# Side-chain substitutions in a minibinder against a cupin domain

The target is a cupin domain-containing protein from Enterobacteriaceae.

Target sequence: APGARTVFDAQQTMLVEPVFPWDEQLRFDMFAVTLAPGAQSDSTPHERGVTEHVVVIEGELELQTDGVWRRLGPGEGLKFAGDRPHAYRNATSLPVRFHSLIHYPSP

Starting binder sequence: MARDLRDVRVKDVRAFDQDGNEVTAPPDFLEEHRNAPAFFVRLDGREFLVIIDRGRVYTLELEQ

Co-folded model of the target and the binder:
């Protein structure tokens, strides 16, 4: 969107940009993520009950949950438990762009 | 398997608020966000840690 700022550029490896600001009432973050060709990201332990929704916008993303890699193309998505091990991978020669919504349960 | 964020050796840190503005990382931010969604990202022999917590983003380059 016009006026959007780049939030993060880990040496051209992973770019994270807000799509919506943190929503205190609905308790979610939503980011557009661009992962460089060949990059892999592994999760760390997350807050209990965190869920993630991923939707691919452009390119192909490989997403590992429950020890299983799944390939997602544009328009495809996955909901998964963010408090369990997961990983993202771009095994292609082009950037992949996806949206990630991270929801935090109420206390 | 899962690494504790407090055990990492950090080469560089950048922090961003929910509007994407770069801000100064507080000195205790790793402890503050120890349970936040965080991702170890690897490419070409370099490793980074990305922490995303309620609109705040930290990017760290890690020592090899």

Every structure and every statement about binding here comes from computation, not from experiment.

## 1. Pro37Leu and Arg54Glu

Substituting two binder loop residues, Pro37Leu and Arg54Glu, is predicted to impair binding relative to the starting design. Pro37 rests against target His46, Ile102 and Tyr104, whereas leucine, in a shifted pose, meets target Phe31 and Ile102. Arg54 lies against target Trp22 and Tyr104 and forms a salt bridge with target Glu47, but glutamate finds no lasting partner. Charge reversal near Glu47 is a plausible cause, although the substitutions are not separated. The starting design remains the current lead.

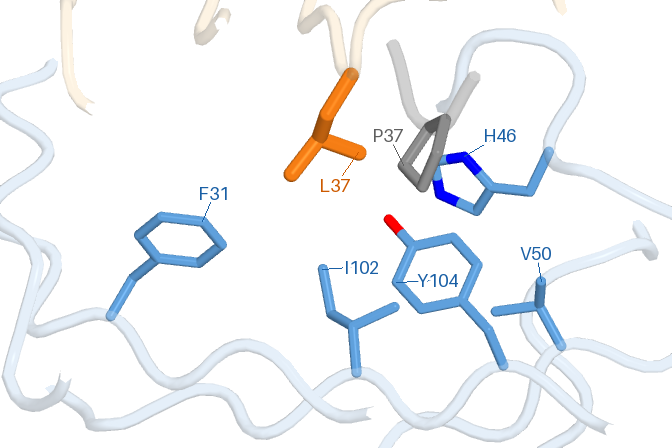
Pro37Leu near target Phe31, His46, Ile102 and Tyr104, with the old side chain gray, the new one orange and target residues blue. Here and below, any dashes link polar atoms that lie close in one sampled model; the description keeps to bonds found in a majority of the models.

## 2. Leu5Glu and Phe48Leu

With Leu5Glu and Phe48Leu, the predicted effect is neutral. Binder position 5 goes from having no regular partner to grazing target Thr44. On the binder's third strand, Phe48 covers target Ala10, Gln11 and Thr13, while the smaller leucine only brushes the last two. New contacts elsewhere may compensate, or the aromatic ring may be dispensable. Neither substitution is kept.

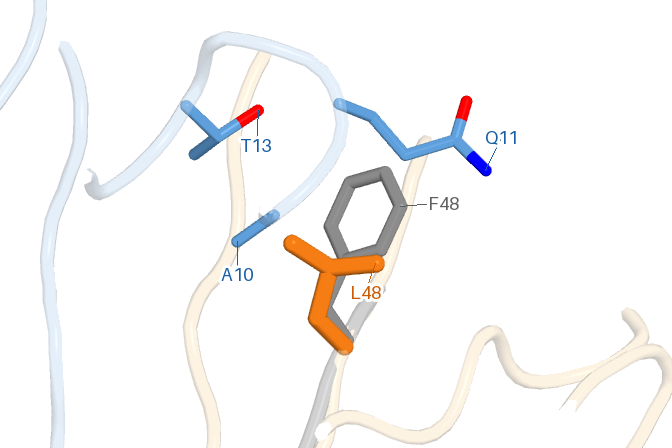
Phe48Leu beside target Ala10, Gln11 and Thr13.

## 3. Arg3Met, Arg42Tyr and Leu43Met

The mutant combining Arg3Met, Arg42Tyr and Leu43Met is predicted to impair binding severely, and cannot be placed reliably on the target. In the current lead, Arg3 has no stable role at the interface. Arg42, on the binder's second strand, pairs its backbone with target Gln40 and its charge with target Asp42, while binder Leu43 lies against target Thr13, Gly38 and Ala39. Tyrosine cannot form the salt bridge, which may explain part of the loss. All three substitutions are discarded.

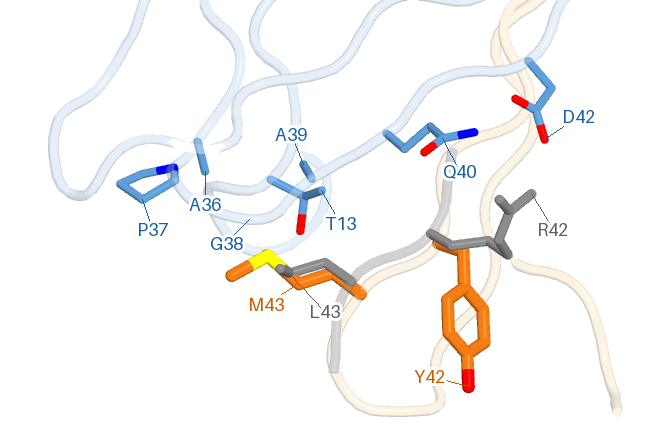
Arg42Tyr and Leu43Met with target Thr13, Gly38, Ala39, Gln40 and Asp42.

## 4. Ala38Ile, Leu43Phe and Phe48Tyr

The predicted effect of Ala38Ile, Leu43Phe and Phe48Tyr is negative. Binder Ala38, just before the second strand, makes backbone hydrogen bonds to target Thr44, and these vanish with isoleucine as the binder moves. Phe43 leaves the leucine's site for target Asp9 and Ala10, Tyr48 retains only target Ala10, and binder Arg42 loses its backbone pairing. The added bulk may disturb the alignment of the strands. The current lead is unchanged.

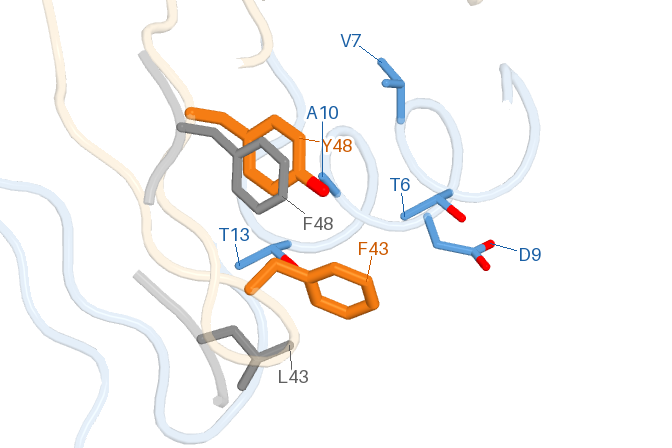
Leu43Phe and Phe48Tyr near target Asp9, Ala10 and Thr13, with the old binder laid onto the new pose.

## 5. Gly20Tyr and Leu43Asn

Together, Gly20Tyr and Leu43Asn are predicted to improve binding. Gly20, in a binder loop, only skims target Thr6, but tyrosine spreads across target Arg5, Val7, Pro18, Pro21 and Phe31, a largely nonpolar surface suited to a ring. Asn43 stays against target Thr13 and Ala39 and adds hydrogen bonds to the backbone of target Gln12 and Pro37. Its amide is similar in size to leucine's side chain but can satisfy exposed peptide groups. Either substitution could account for the gain, and both enter the new lead.

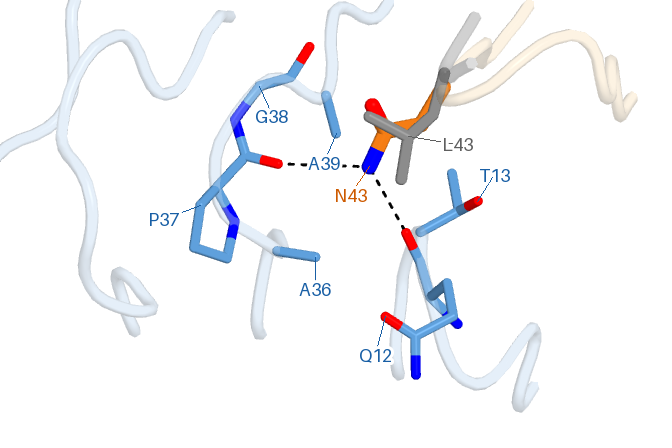
Leu43Asn among target Gln12, Thr13, Pro37, Gly38 and Ala39.

## 6. Ile52Asp

Ile52Asp alone has a strongly negative predicted effect, leaving no dependable model of the complex. Ile52, on the binder's third strand, sits against target Asp29, Phe31 and Ile102, and its backbone hydrogen-bonds to target Tyr104. Aspartate would bring a charge into mostly hydrophobic surroundings, next to another carboxylate. The cost of shedding water and the repulsion probably both contribute. Isoleucine is retained.

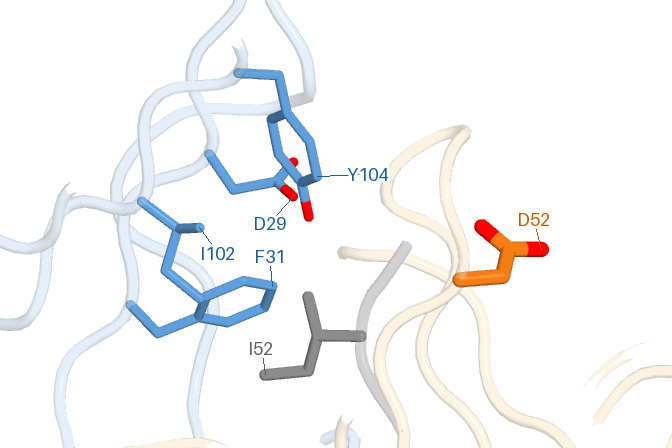
Ile52Asp laid onto the earlier design's pose, with target Asp29, Phe31, Ile102 and Tyr104.

## 7. Phe16Val, Arg54Phe and Val57Thr

Phe16Val, Arg54Phe and Val57Thr are jointly predicted to impair binding greatly. In an altered pose, position 16 on the binder's first strand exchanges target Val7 for Phe8, and Phe54 keeps none of the arginine's contacts. Val57, on the fourth strand, touches target Val7 and Phe31, whereas threonine hydrogen-bonds to the backbone of target Val16. Binder Tyr20 also loses much of its seat. The new hydrogen bond appears a poor return for so much packing, and the mutant is dropped.

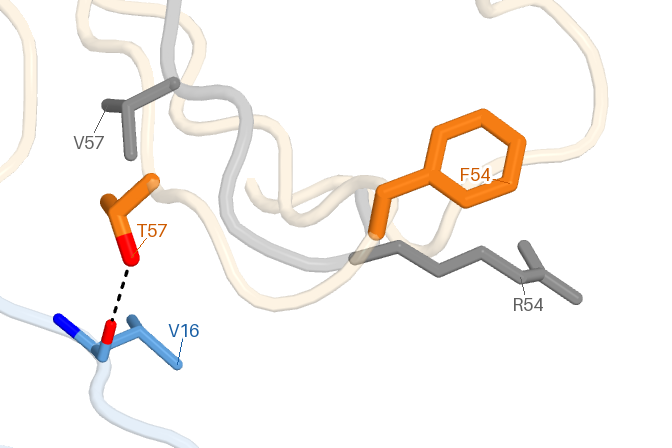
Arg54Phe and Val57Thr with target Val16, the old binder laid onto the new pose.

## 8. Ala38Val

For Ala38Val, the predicted effect is negative. Both residues lie against target Thr44 and pair with its backbone, so the contacts do not explain the result. Valine, like the isoleucine tried earlier, branches at the β-carbon, which might strain this stretch of the binder's main chain. The current lead keeps alanine.

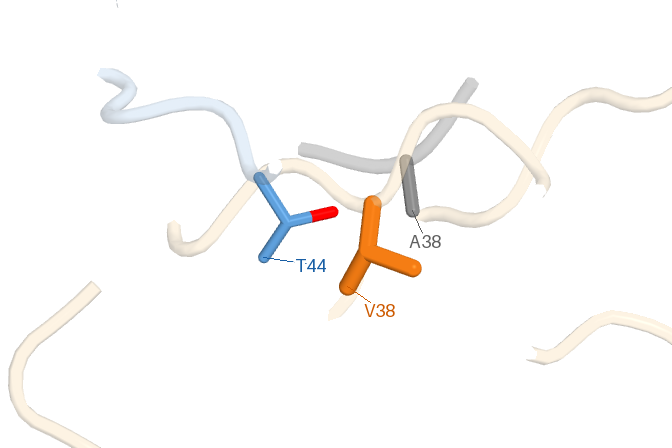
Ala38Val next to target Thr44.

## 9. Ala2Gln, Arg54Ile and Gly55Ala

A large negative effect is predicted for Ala2Gln with Arg54Ile and Gly55Ala, and the binder's position becomes uncertain. In the current lead, Ala2 touches target Pro45, Arg54 lies along target Trp22 and Tyr104, and the Gly55 backbone hydrogen-bonds to target Asp29. Isoleucine lacks arginine's reach, and alanine may resist a loop conformation open to glycine, but the individual effects are unknown. None is carried forward.

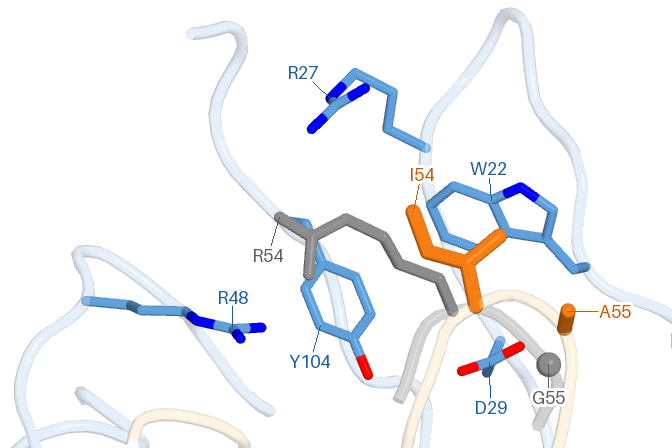
Arg54Ile and Gly55Ala laid onto the earlier design's pose, with target Trp22, Arg27, Asp29 and Tyr104.

## 10. Phe39Asn

The single substitution Phe39Asn is predicted to improve binding. Phe39, on the binder's second strand, leans against target Tyr88. Asparagine instead lies against target Asp42, hydrogen-bonding to its backbone and to target Ser41. This polar stretch of the target seems better served by a small amide than by a ring that reaches past it. The mutant becomes the current lead.

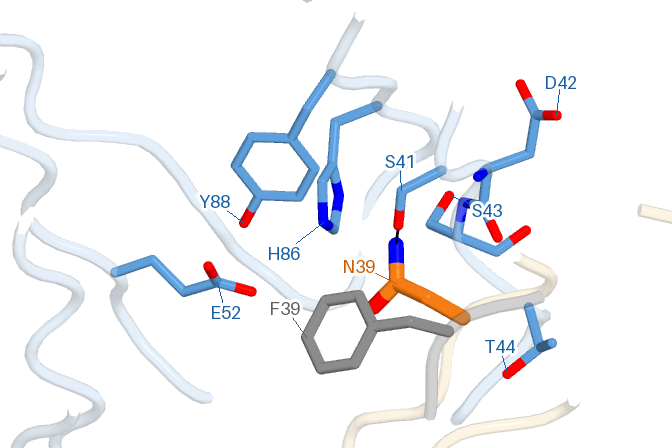
Phe39Asn with target Ser41, Asp42, Ser43 and Tyr88.

## 11. Phe40Trp, Leu49Glu and Val50Ile

Introducing Phe40Trp, Leu49Glu and Val50Ile has a markedly negative predicted effect. Binder Trp40 preserves the backbone pairing with target Asp42, but its side chain contacts that residue instead of target Thr44. On the third strand, position 49 loses a marginal contact with target Thr44, and position 50 moves from target Phe8 to Met14. Binder Asn39 also trades target Ser41 for Ser43. These modest changes do not readily explain so large a loss, and the current lead stands.

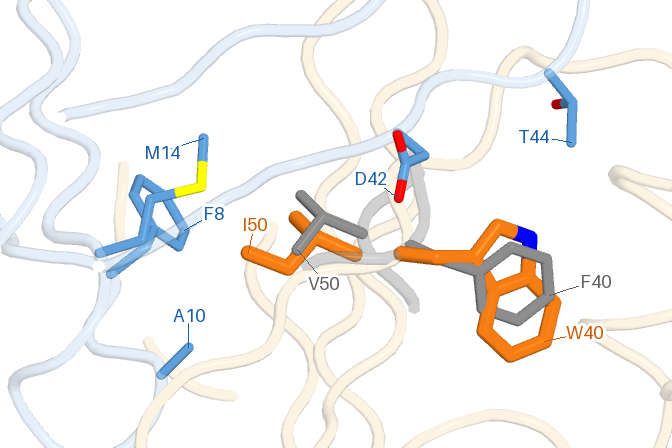
Phe40Trp and Val50Ile near target Phe8, Met14, Asp42 and Thr44.

## 12. Ala36Lys, Asp53Phe and Val57Ala

The combination of Ala36Lys, Asp53Phe and Val57Ala is predicted to impair binding sharply, with no trustworthy placement on the target. Binder Ala36 and Asp53 make only glancing contact with target His46 and Tyr104, respectively, whereas Val57 rests on target Phe31. Shortening the valine would remove hydrophobic cover, though the two larger residues could also disturb the fold or the fit. The set is rejected.

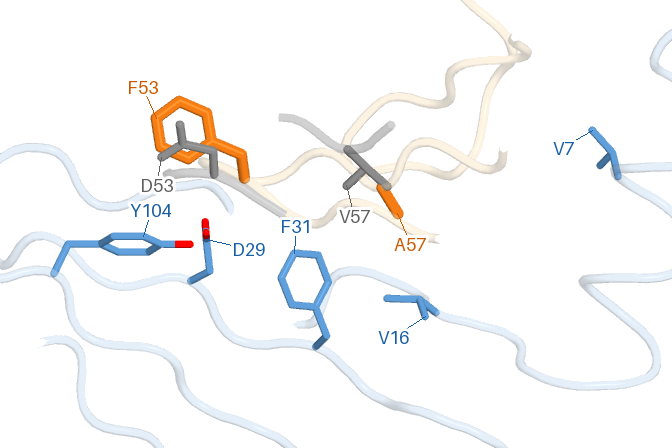
Asp53Phe and Val57Ala with target Val7, Phe31 and Tyr104.

## 13. Asp19Glu, Pro37Ala and Ala38Lys

The predicted effect is positive for Asp19Glu, Pro37Ala and Ala38Lys, all in binder loops. Position 19 has no consistent target contact before or after. Pro37 touches target Val50, Ile102 and Tyr104, whereas alanine settles against target His46 and forms a backbone hydrogen bond to it. Lys38, which has no β-branch, preserves the interactions with target Thr44. Nearby, binder Asn35 regains backbone pairing with target Glu47, and Asn39 switches from target Ser41 to Ser43. Removing the proline ring may let the loop follow the target more closely, but no substitution is tested alone. All three pass into the current lead.

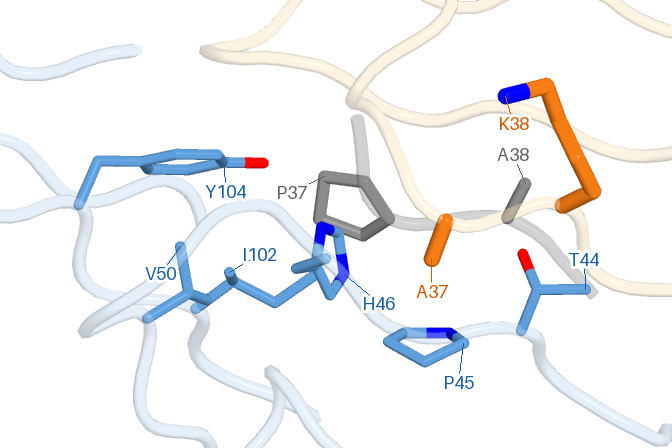
Pro37Ala and Ala38Lys with target Thr44, His46, Val50, Ile102 and Tyr104.

## 14. Asn43Phe and Arg54Tyr

Pairing Asn43Phe with Arg54Tyr is predicted to impair binding. Binder Phe43 still meets target Thr13, Gly38 and Ala39, but cannot hydrogen-bond to the backbone of target Gln12 and Pro37. Tyr54 stays against target Trp22 and Tyr104 and removes a like-charge approach to target Arg27, yet replaces the salt bridge to target Glu47 with a neutral hydrogen bond. Packing alone seems insufficient to make up for these polar losses. The current lead keeps asparagine and arginine.

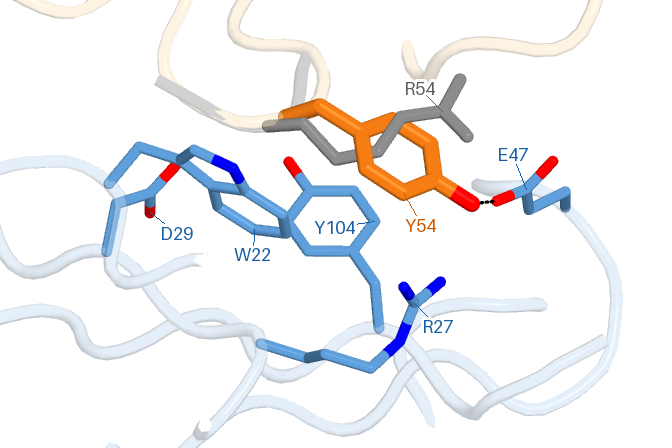
Arg54Tyr among target Trp22, Arg27, Glu47 and Tyr104.

## 15. Glu19Leu, Ile52Ala and Val57Pro

Glu19Leu, Ile52Ala and Val57Pro give a strongly negative predicted effect, and no credible arrangement of the complex emerges. Binder Glu19 has no fixed partner, but Ile52 and Val57 both cover target Phe31, with Val57 also reaching target Val7. Alanine would leave this patch less filled, and proline could disrupt the binder's fourth strand. The substitutions are not adopted.

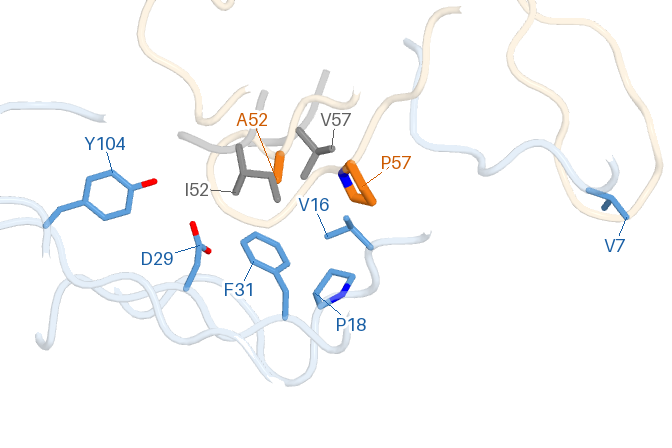
Ile52Ala and Val57Pro laid onto the earlier design's pose, with target Val7, Phe31 and Tyr104.

## 16. Val41Ser

On its own, Val41Ser is predicted to impair binding severely. Val41 projects from the binder's second strand against target Thr13, Met14 and Ser41. Serine gives up this packing and instead pairs its backbone with target Gln40. The binder shifts, and its Phe16 and Tyr20 slide from target Val7 to Phe8. The valine therefore appears to anchor the whole arrangement, and it is retained.

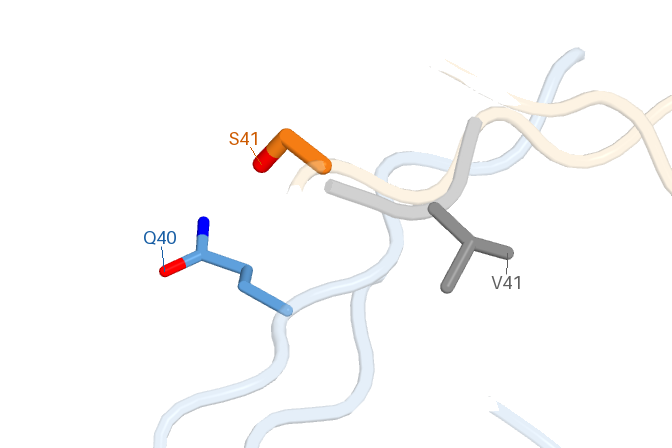
Val41Ser with target Gln40, the old binder laid onto the new pose.

## 17. The resulting design and what the target favors

The best design is mutant 13, which carries Asp19Glu, Gly20Tyr, Pro37Ala, Ala38Lys, Phe39Asn and Leu43Asn. It is predicted to bind far better than the starting design, and its interface is modelled with confidence.

Final binder sequence: MARDLRDVRVKDVRAFDQEYNEVTAPPDFLEEHRNAAKNFVRNDGREFLVIIDRGRVYTLELEQ

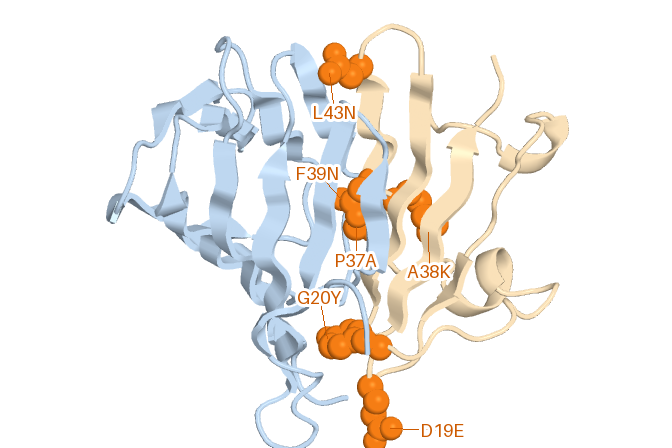
The final complex, with the target pale blue, the binder pale orange and side chains that differ from the start as orange spheres.

The predictions favor a binder whose residues 35 to 42 follow the target backbone from Glu47 to Gln40. Along this segment they prefer a small polar side chain at binder position 39 and a hydrophobic anchor at 41, both supported by single substitutions. Evidence from combined substitutions also favors alanine at 37, arginine at 42 opposite target Asp42, and asparagine at 43 facing exposed target backbone. Position 38 accommodates alanine or lysine.

On the nonpolar surface around target Val7 and Phe31, the predictions favor isoleucine at binder position 52 and, less directly, tyrosine at 20 and valine at 57. Arginine remains the preferred residue at 54, between target Trp22, Glu47 and Tyr104, although it is never replaced in isolation. The choices to avoid are a negative charge at 52, a small polar residue at 41, β-branching at 38 and, more tentatively, phenylalanine at 43 or reduced hydrophobic cover over target Phe31.